# Tuning an antibody against ribonuclease VapC

The target was ribonuclease VapC from Actinomycetota.

Target sequence: MILDASVGVEIAVGSEAGRRALKRLSDNVFVPELFYAEVPSILRRLVALKKLSVKQADAAHECISGLAFTALPVHHLQSEIWRLSTMVSAYDAHYVVLARETDMVLLTCDRRLATHRRLGISCELIDN

Starting antibody Fv, numbered sequentially along each chain: VH: DVQLQESGPSLVKPSQTLSLTCSVTGDSINNFFWSWIRKFPGNRLEYMGYVIFDNIKGYNPSLKSRISITRDTSKNQYYLDLNSVTTEDTATYYCANTSKEYWGQGTLVTVSA VL: DIVLTQSPATLSVTPGNSVSLSCRASQSIGYNVHWYQQKSHESPRLLIKANGILESGIPSRFSGSGSGTDFTLSINSVETEDFGMYFCQQNRSGLQTFGGGTKLEIK

Structure prediction before any mutation:
């Protein structure tokens, strides 16, 4: 399956949504390389917003870094990512093109992404 | 304009290794999800496994101890090795990339003494 | 381990009538169901992707519906060219599974 950064953050912080997501993971979990930039960026923003302590963010980063996800390059799909960026954010387009190329399910907390029927992908929603 | 073609023996004896080649023309195997799928005489389809990118692989658990899928990007080919075959491995074998809707013609392999 | 169960195993239909083929998943798979047709001596052909996206060149008489665990392929006004095997398939994790198939027979 393909894992969205939003789900990665929930797993990393150990939220109820993250625990539900862990139960739904397949044996092989794929992410675009961007995942490893997005998750730390979100964790640092949560610290800046005082929704996490520095210690909580450090522990969350260690948690997600210790999980055996397989990173897949998508740079050869940049034209497709660019076209998709008119419908979803350019960040989300990295996940969408990977789901298109593999036909795997994208696991996301983003309801707008999960209900977007014109993307040609399958999504599963994790409510948070 | 993309073609996948299976090649290999049509008859294999029990306990031997079944080896098949998929030759791909019109597209590169380097960046895509490449699979082996087989159809039994009763019309049941079984997904056998995949290889992607830098030889990232996944195998059907029922075949895990017997199956190997490999590739050679310089020849634009990928391969199936199925060890210790029995008569239950008699099937039509397809190479495929299902997300791109690429399928080979299929090759019937019979396992009999 | 996701198991797809298709029913019925065989359908006999007079051309011009409509049919529905069922696929049930052993666990929720969202809308990650693909529908394939396989005629004798041919490789499988994708009809419907992600339980609703009709593939290019597939007639509009084919449609998919359902989500979660229960999925349906509908064929309105069956034509003689439509007979053959129909499979549902899922690819949640990269290790795909197929249903047991439904044979559509034309009288």
């Amino acid at each position: 399956m393909i894992l969205d950064a939003s789900v990665g953050v929930e797993i990393a912080v150990g939220s109820e949504a993250g625990r539900r997501a862990l139960k739904r993971l397949s044996d092989n979990v794929f992410v675009p390389e961007l995942f490893y930039a997005e998750v730390p960026s979100i964790l640092r923003r949560l610290v800046a917003l005082k929704k996490l302590s520095v210690k909580q963010a450090d522990a969350a980063h260690e948690c997600i870094s210790g999980l055996a996800f397989t990173a897949l390059p998508v740079h050869h799909l940049q034209s497709e990512i660019w076209r998709l960026s008119t419908m979803v954010s350019a960040y989300d387009a990295h996940y969408v093109v990977l789901a298109r190329e593999t036909d795997m399910v994208l696991l996301t907390c983003d309801r707008r992404l999960a209900t977007h029927r014109r993307l040609g992908i399958s999504c599963e929603l994790i409510d948070n | 304009d993309v073609q996948l073609q299976e090649s290999g023996p049509s008859l294999v004896k029990p306990s031997q290794t079944l080896s098949l080649t998929c030759s791909v023309t019109g597209d590169s195997i380097n960046n895509f999800f490449w699979s082996w799928i087989r159809k039994f005489p009763g019309n049941r389809l079984e997904y056998m496994g995949y290889v992607i990118f830098d030889n990232i692989k996944g195998y059907n658990p029922s075949l895990k101890s017997r199956i190997s899928i490999t590739r050679d990007t310089s020849k634009n080919q990928y391969y199936l090795d199925l060890n210790s075959v029995t008569t239950e491995d008699t099937a039509t074998y397809y190479c495929a990339n299902t997300s791109k809707e690429y399928w080979g013609q299929g090759t019937l392999v019979t396992v009999s003494a | 381990d996701i198991v797809l169960t298709q029913s019925p195993a065989t359908l006999s239909v007079t051309p011009g009538n409509s049919v529905s083929l069922s696929c049930r998943a052993s666990q929720s798979i969202g809308y990650n169901v693909h529908w394939y047709q396989q005629k004798s001596h041919e490789s499988p052909r994708l009809l419907i992707k992600a339980n609703g996206i009709l593939e290019s060149g597939i007639p509009s008489r084919f449609s998919g519906s359902g989500s979660g665990t229960d999925f349906t392929l509908s064929i309105n006004s069956v034509e003689t060219e439509d007979f053959g095997m129909y499979f549902c398939q899922q690819n949640r994790s990269g290790l795909q599974t197929f249903g047991g198939g439904t044979k559509l027979e034309i009288k």

All structures here came from modelling, and the effects on binding were predicted from those modelled interfaces, not measured.

## Step 1: Light S93V

Light S93V came out behind the starting design in the prediction. The serine, in CDR-L3, had only grazed target M1, S26, N28, F30 and M104, yet the valine variant could not be placed reliably. A branched, nonpolar side chain may suit this partly polar spot poorly, though such faint contacts offered little explanation.

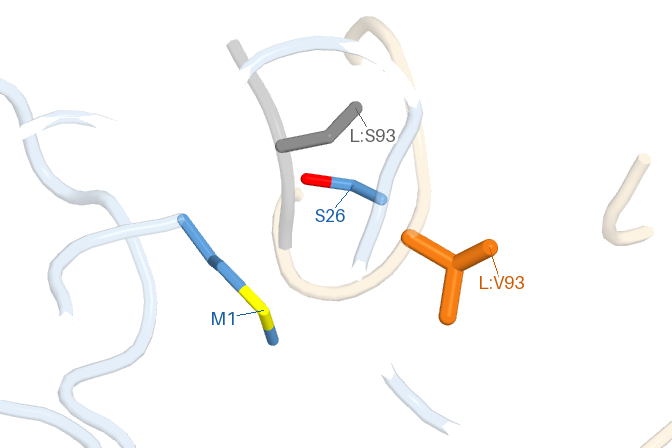
Light S93V laid onto the earlier pose near target M1 and S26, with the old side chain gray, the new one orange and target residues blue. Throughout, dashed lines are the polar contacts of just the one model drawn; the text goes by what most predictions agree on, which may be fewer bonds.

## Step 2: Light R92N

Light R92N was computed to be unfavorable. This CDR-L3 arginine had formed a salt bridge with target E124, rested against M1 and V105, and hydrogen-bonded to the backbone of R24. Asparagine left the binding mode uncertain. It removed a positive charge near target R24, but losing the reach and charge needed for E124 probably mattered more.

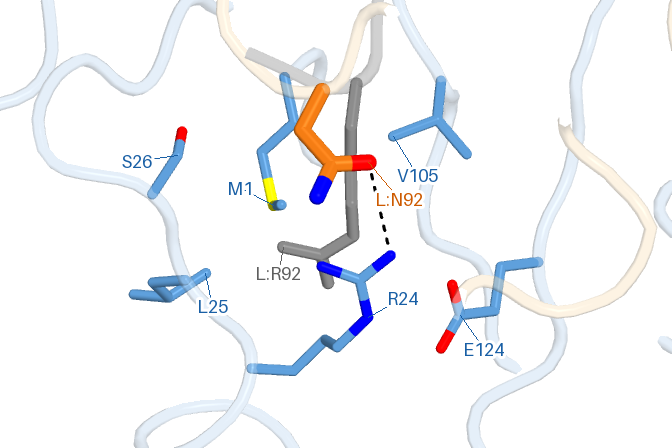
Light R92N beside target M1, R24, V105 and E124.

## Step 3: Heavy I56S

The prediction put heavy I56S behind the starting design. In CDR-H2, the isoleucine had lain against target F30 and T70, and with serine no dependable pose emerged. A small polar side chain likely could not cover the phenylalanine ring as isoleucine had.

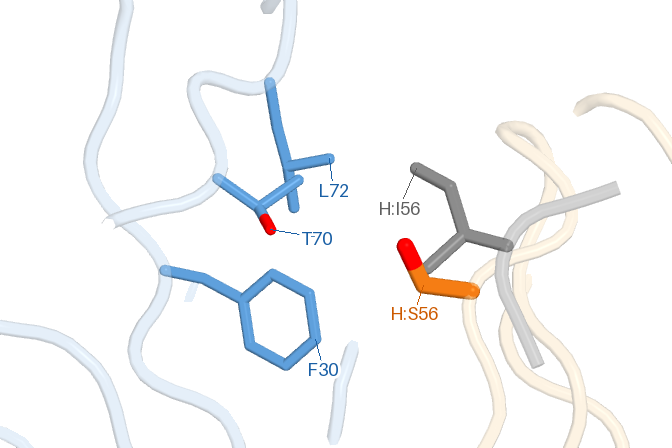
Heavy I56S near target F30, T70 and L72.

## Step 4: Light G94D

Light G94D came out ahead in the prediction and became the current lead. The CDR-L3 glycine had scarcely reached target M104, whereas aspartate settled against target S26, a suitable polar neighbor.

Elsewhere, heavy T98 gained a hydrogen bond to target D103, heavy Y50 met target M104, and heavy F32 met target L77. Some contacts disappeared, including the bond from light R92 to the target R24 backbone. The benefit may have come partly from this wider adjustment.

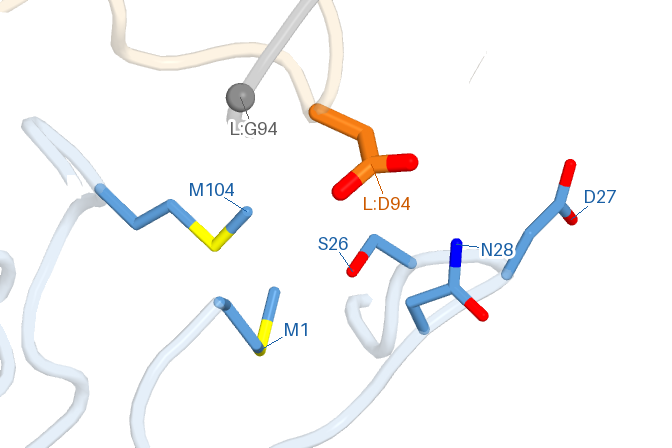
Light G94D near target M1, S26 and M104, with the old binder laid onto the new pose.

## Step 5: Heavy S99A

Heavy S99A was computed to be favorable and was carried forward. The CDR-H3 serine had hydrogen-bonded to the target E101 backbone and, through its own backbone, to target D103. Alanine simply nestled against both residues.

New hydrogen bonds appeared from light D94 to target S26, light Q96 to target D103, and the heavy K57 backbone to target N28. Dropping the hydroxyl may have let the surrounding loops sit better.

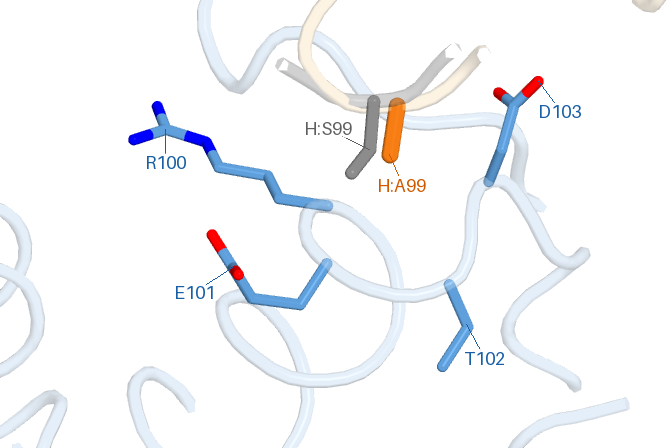
Heavy S99A beside target E101, T102 and D103.

## Step 6: Light Y31R

Light Y31R fell far behind the current lead in the prediction. The CDR-L1 tyrosine had leaned on target R117, and the variant had no trustworthy pose. An aromatic ring can lie comfortably against arginine, while a second positive charge would probably be repelled.

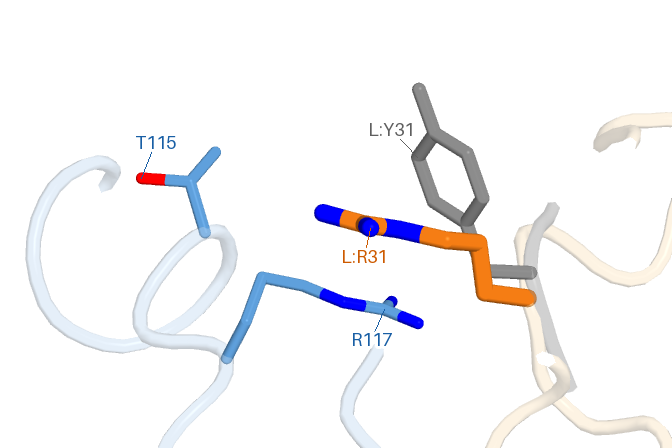
Light Y31R laid onto the earlier pose near target T115 and R117.

## Step 7: Heavy Y50D

Heavy Y50D was computed to be strongly unfavorable. This CDR-H2 tyrosine had hydrogen-bonded to target N28 while contacting target M104. With aspartate, the complex could not be modelled with confidence. The shorter side chain likely could not span both partners, and it brought a charge toward a nonpolar methionine.

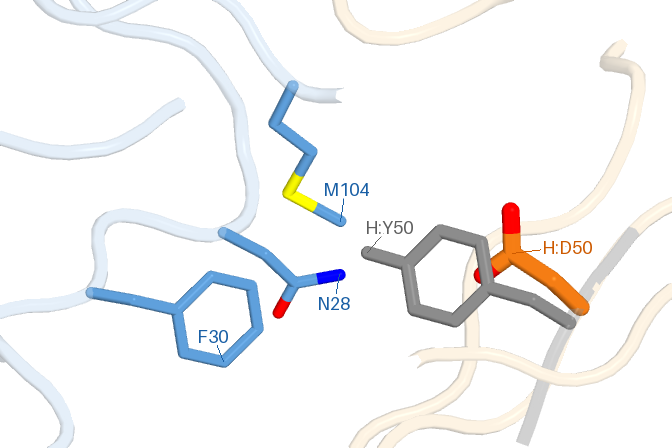
Heavy Y50D laid onto the earlier pose near target N28, F30 and M104.

## Step 8: Light I53M

Light I53M came out about level in the prediction, so the current lead stayed. In CDR-L2, isoleucine had just brushed target R117 and G120. Methionine made fuller contact with G120, but the hydrogen bond between light Q96 and target D103 was lost. These changes may have cancelled, or this position may matter little.

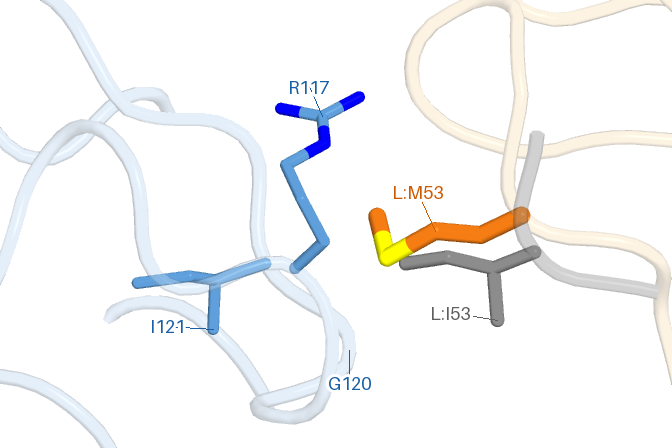
Light I53M near target R117, G120 and I121.

## Step 9: Heavy N31L and I56D

Together, heavy N31L and I56D landed far behind in the prediction. Heavy N31, in CDR-H1, had hardly touched target H76, while heavy I56 had covered target F30 and T70. The variant yielded no reliable pose. Placing a charge against the phenylalanine was a plausible cause, consistent with step 3, but the two mutations could not be separated.

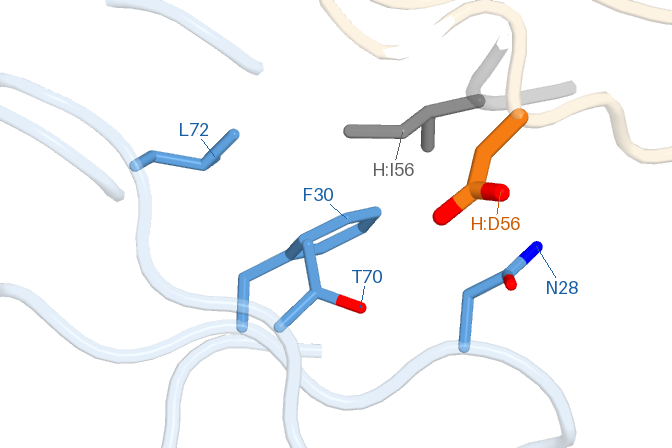
Heavy I56D laid onto the earlier pose near target N28, F30, T70 and L72.

## Step 10: Heavy N31Y and F33L

The CDR-H1 pair heavy N31Y and F33L was computed to be favorable and gave the new current lead. Where asparagine had only skimmed target H76, tyrosine lay against P73, H75 and H76 and hydrogen-bonded to H75. Leucine kept phenylalanine's contact with target T102, while light K49 lost a hydrogen bond to the target G120 backbone.

A ring with a polar tip suits a patch of proline and histidines. That offered a likely explanation, although neither mutation was tested alone.

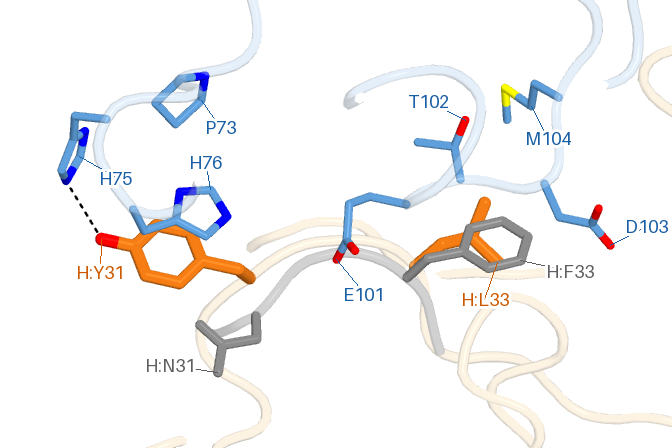
Heavy N31Y and F33L near target P73, H75, H76, T102 and M104.

## Step 11: Heavy F32G

Heavy F32G moved ahead in the prediction and was kept. The CDR-H1 phenylalanine had pressed against target L72, H76, L98 and E101, whereas glycine retained only a faint touch on E101. Light D94 also lost its packing against target S26.

The contacts did not explain the gain. Perhaps glycine relieved crowding or let the loop bend more easily around its newly changed neighbors.

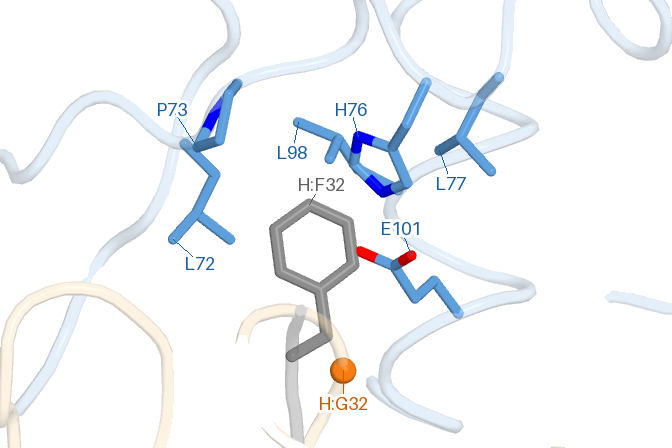
Heavy F32G near target L72, H76, L98 and E101.

## Step 12: Heavy I52T and light Q96K

Combining heavy I52T with light Q96K was computed to be favorable, and both joined the current lead. In CDR-H2, threonine kept isoleucine's contact with target F30 but gave up L72. In CDR-L3, glutamine had been at the edge of contact with target D103, and lysine now hydrogen-bonded to its backbone. A positive charge near that acidic residue may have helped, but the result belonged to the pair.

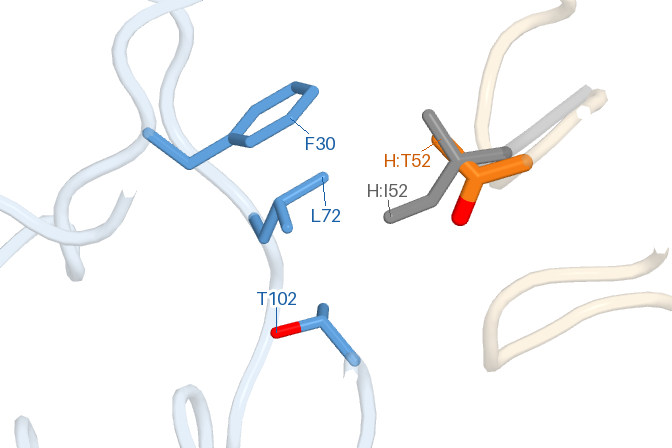
Heavy I52T near target F30, L72 and T102.

## Step 13: Heavy G32Q and light K96R

The prediction placed heavy G32Q with light K96R far behind the current lead. Glutamine reached target E101 and hydrogen-bonded to it, while arginine bonded to the backbone of target T102 instead of D103. Light R92 and N32 also gained contacts.

However, heavy Y31 lost its packing on target P73 and its bond to H75, and heavy L33 lost target M104. Either larger side chain, or both, may have nudged CDR-H1 out of place.

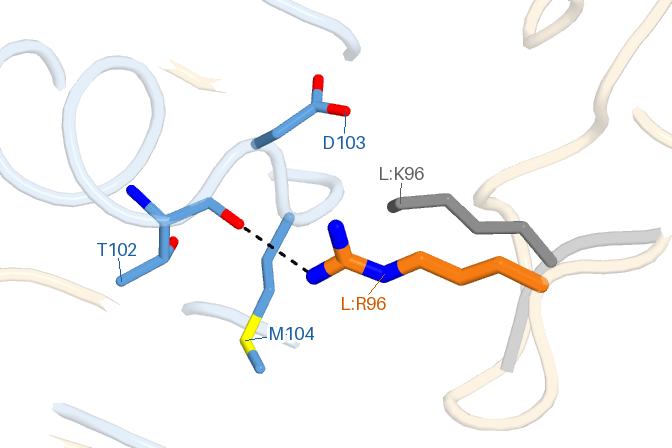
Light K96R beside target T102, D103 and M104.

## Step 14: Heavy A99T

Heavy A99T was computed to be strongly unfavorable. Threonine restored the hydrogen bond to the target E101 backbone that serine had made, but gave up alanine's contact with D103. Despite new contacts with target H76, L77 and E101, the heavy Y31 and L33 interactions lost in step 13 vanished here too.

Alanine had now outperformed both serine and threonine in the predictions, suggesting that a snug fit mattered more here than the hydrogen bond.

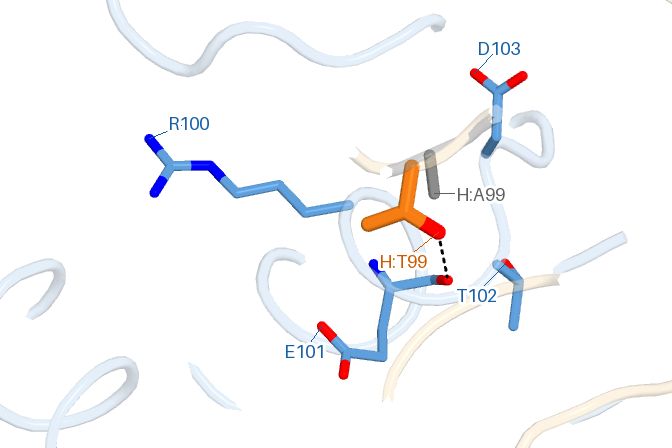
Heavy A99T beside target E101, T102 and D103.

## Step 15: Heavy Y31F and light N51Y

Heavy Y31F paired with light N51Y came out far behind in the prediction. The antibody adopted a different pose, in which heavy F31 had no consistent target contact. Light N51, in CDR-L2, had been loosely near target H116 and R117. Its replacement instead met target L72, P73, H76, L98 and T102 and hydrogen-bonded to the P73 backbone.

The new tyrosine thus occupied part of the heavy chain's former patch. Losing the hydroxyl that bonded to target H75, adding bulk to CDR-L2, or both could have driven the shift.

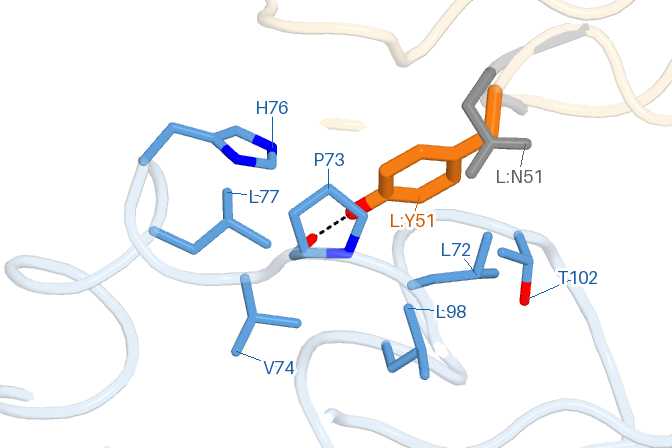
Light N51Y near target L72, P73, H76, L98 and T102, with the old binder laid onto the new pose.

## What the predictions favor against VapC

The best design was the lead from step 12, which came out far ahead of the start and had a confidently modelled interface. It carried heavy N31Y, F32G, F33L, I52T and S99A, plus light G94D and Q96K.

Final sequence: VH: DVQLQESGPSLVKPSQTLSLTCSVTGDSINYGLWSWIRKFPGNRLEYMGYVTFDNIKGYNPSLKSRISITRDTSKNQYYLDLNSVTTEDTATYYCANTAKEYWGQGTLVTVSA VL: DIVLTQSPATLSVTPGNSVSLSCRASQSIGYNVHWYQQKSHESPRLLIKANGILESGIPSRFSGSGSGTDFTLSINSVETEDFGMYFCQQNRSDLKTFGGGTKLEIK

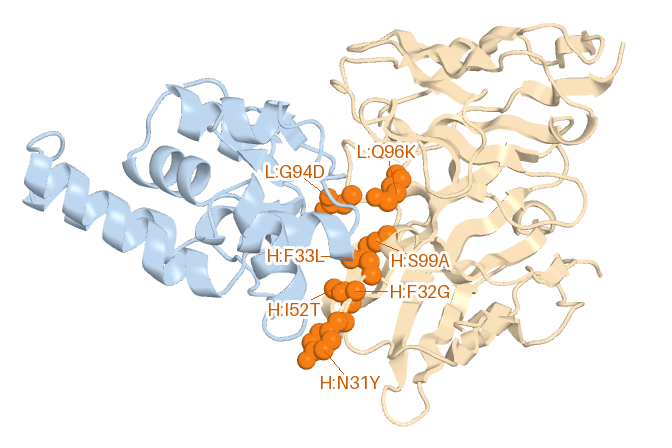
The final complex, with the target pale blue, the binder pale orange and side chains that differ from the start as orange spheres.

The predictions favored a polar network around target D103, supplied by heavy T98 and light H34, N91 and K96. Beside it, they preferred a small, nonpolar alanine at heavy 99. In CDR-L3, they favored arginine at light 92 for target E124 and aspartate at light 94 for target S26 and the M1 backbone.

The rest of the site called for well-placed rings and nonpolar surface: heavy Y31 at target P73, H75 and H76, heavy Y50 between target N28 and M104, heavy L33 against target T102 and M104, and heavy I56 over target F30 and T70. Glycine was preferred to phenylalanine at heavy 32.

The modelled results argued against small polar or acidic replacements at heavy 50 and 56, a positive charge at light 31 facing target R117, and valine at light 93. They also disfavored new hydrogen bonds that came at the cost of the heavy Y31 and L33 contacts.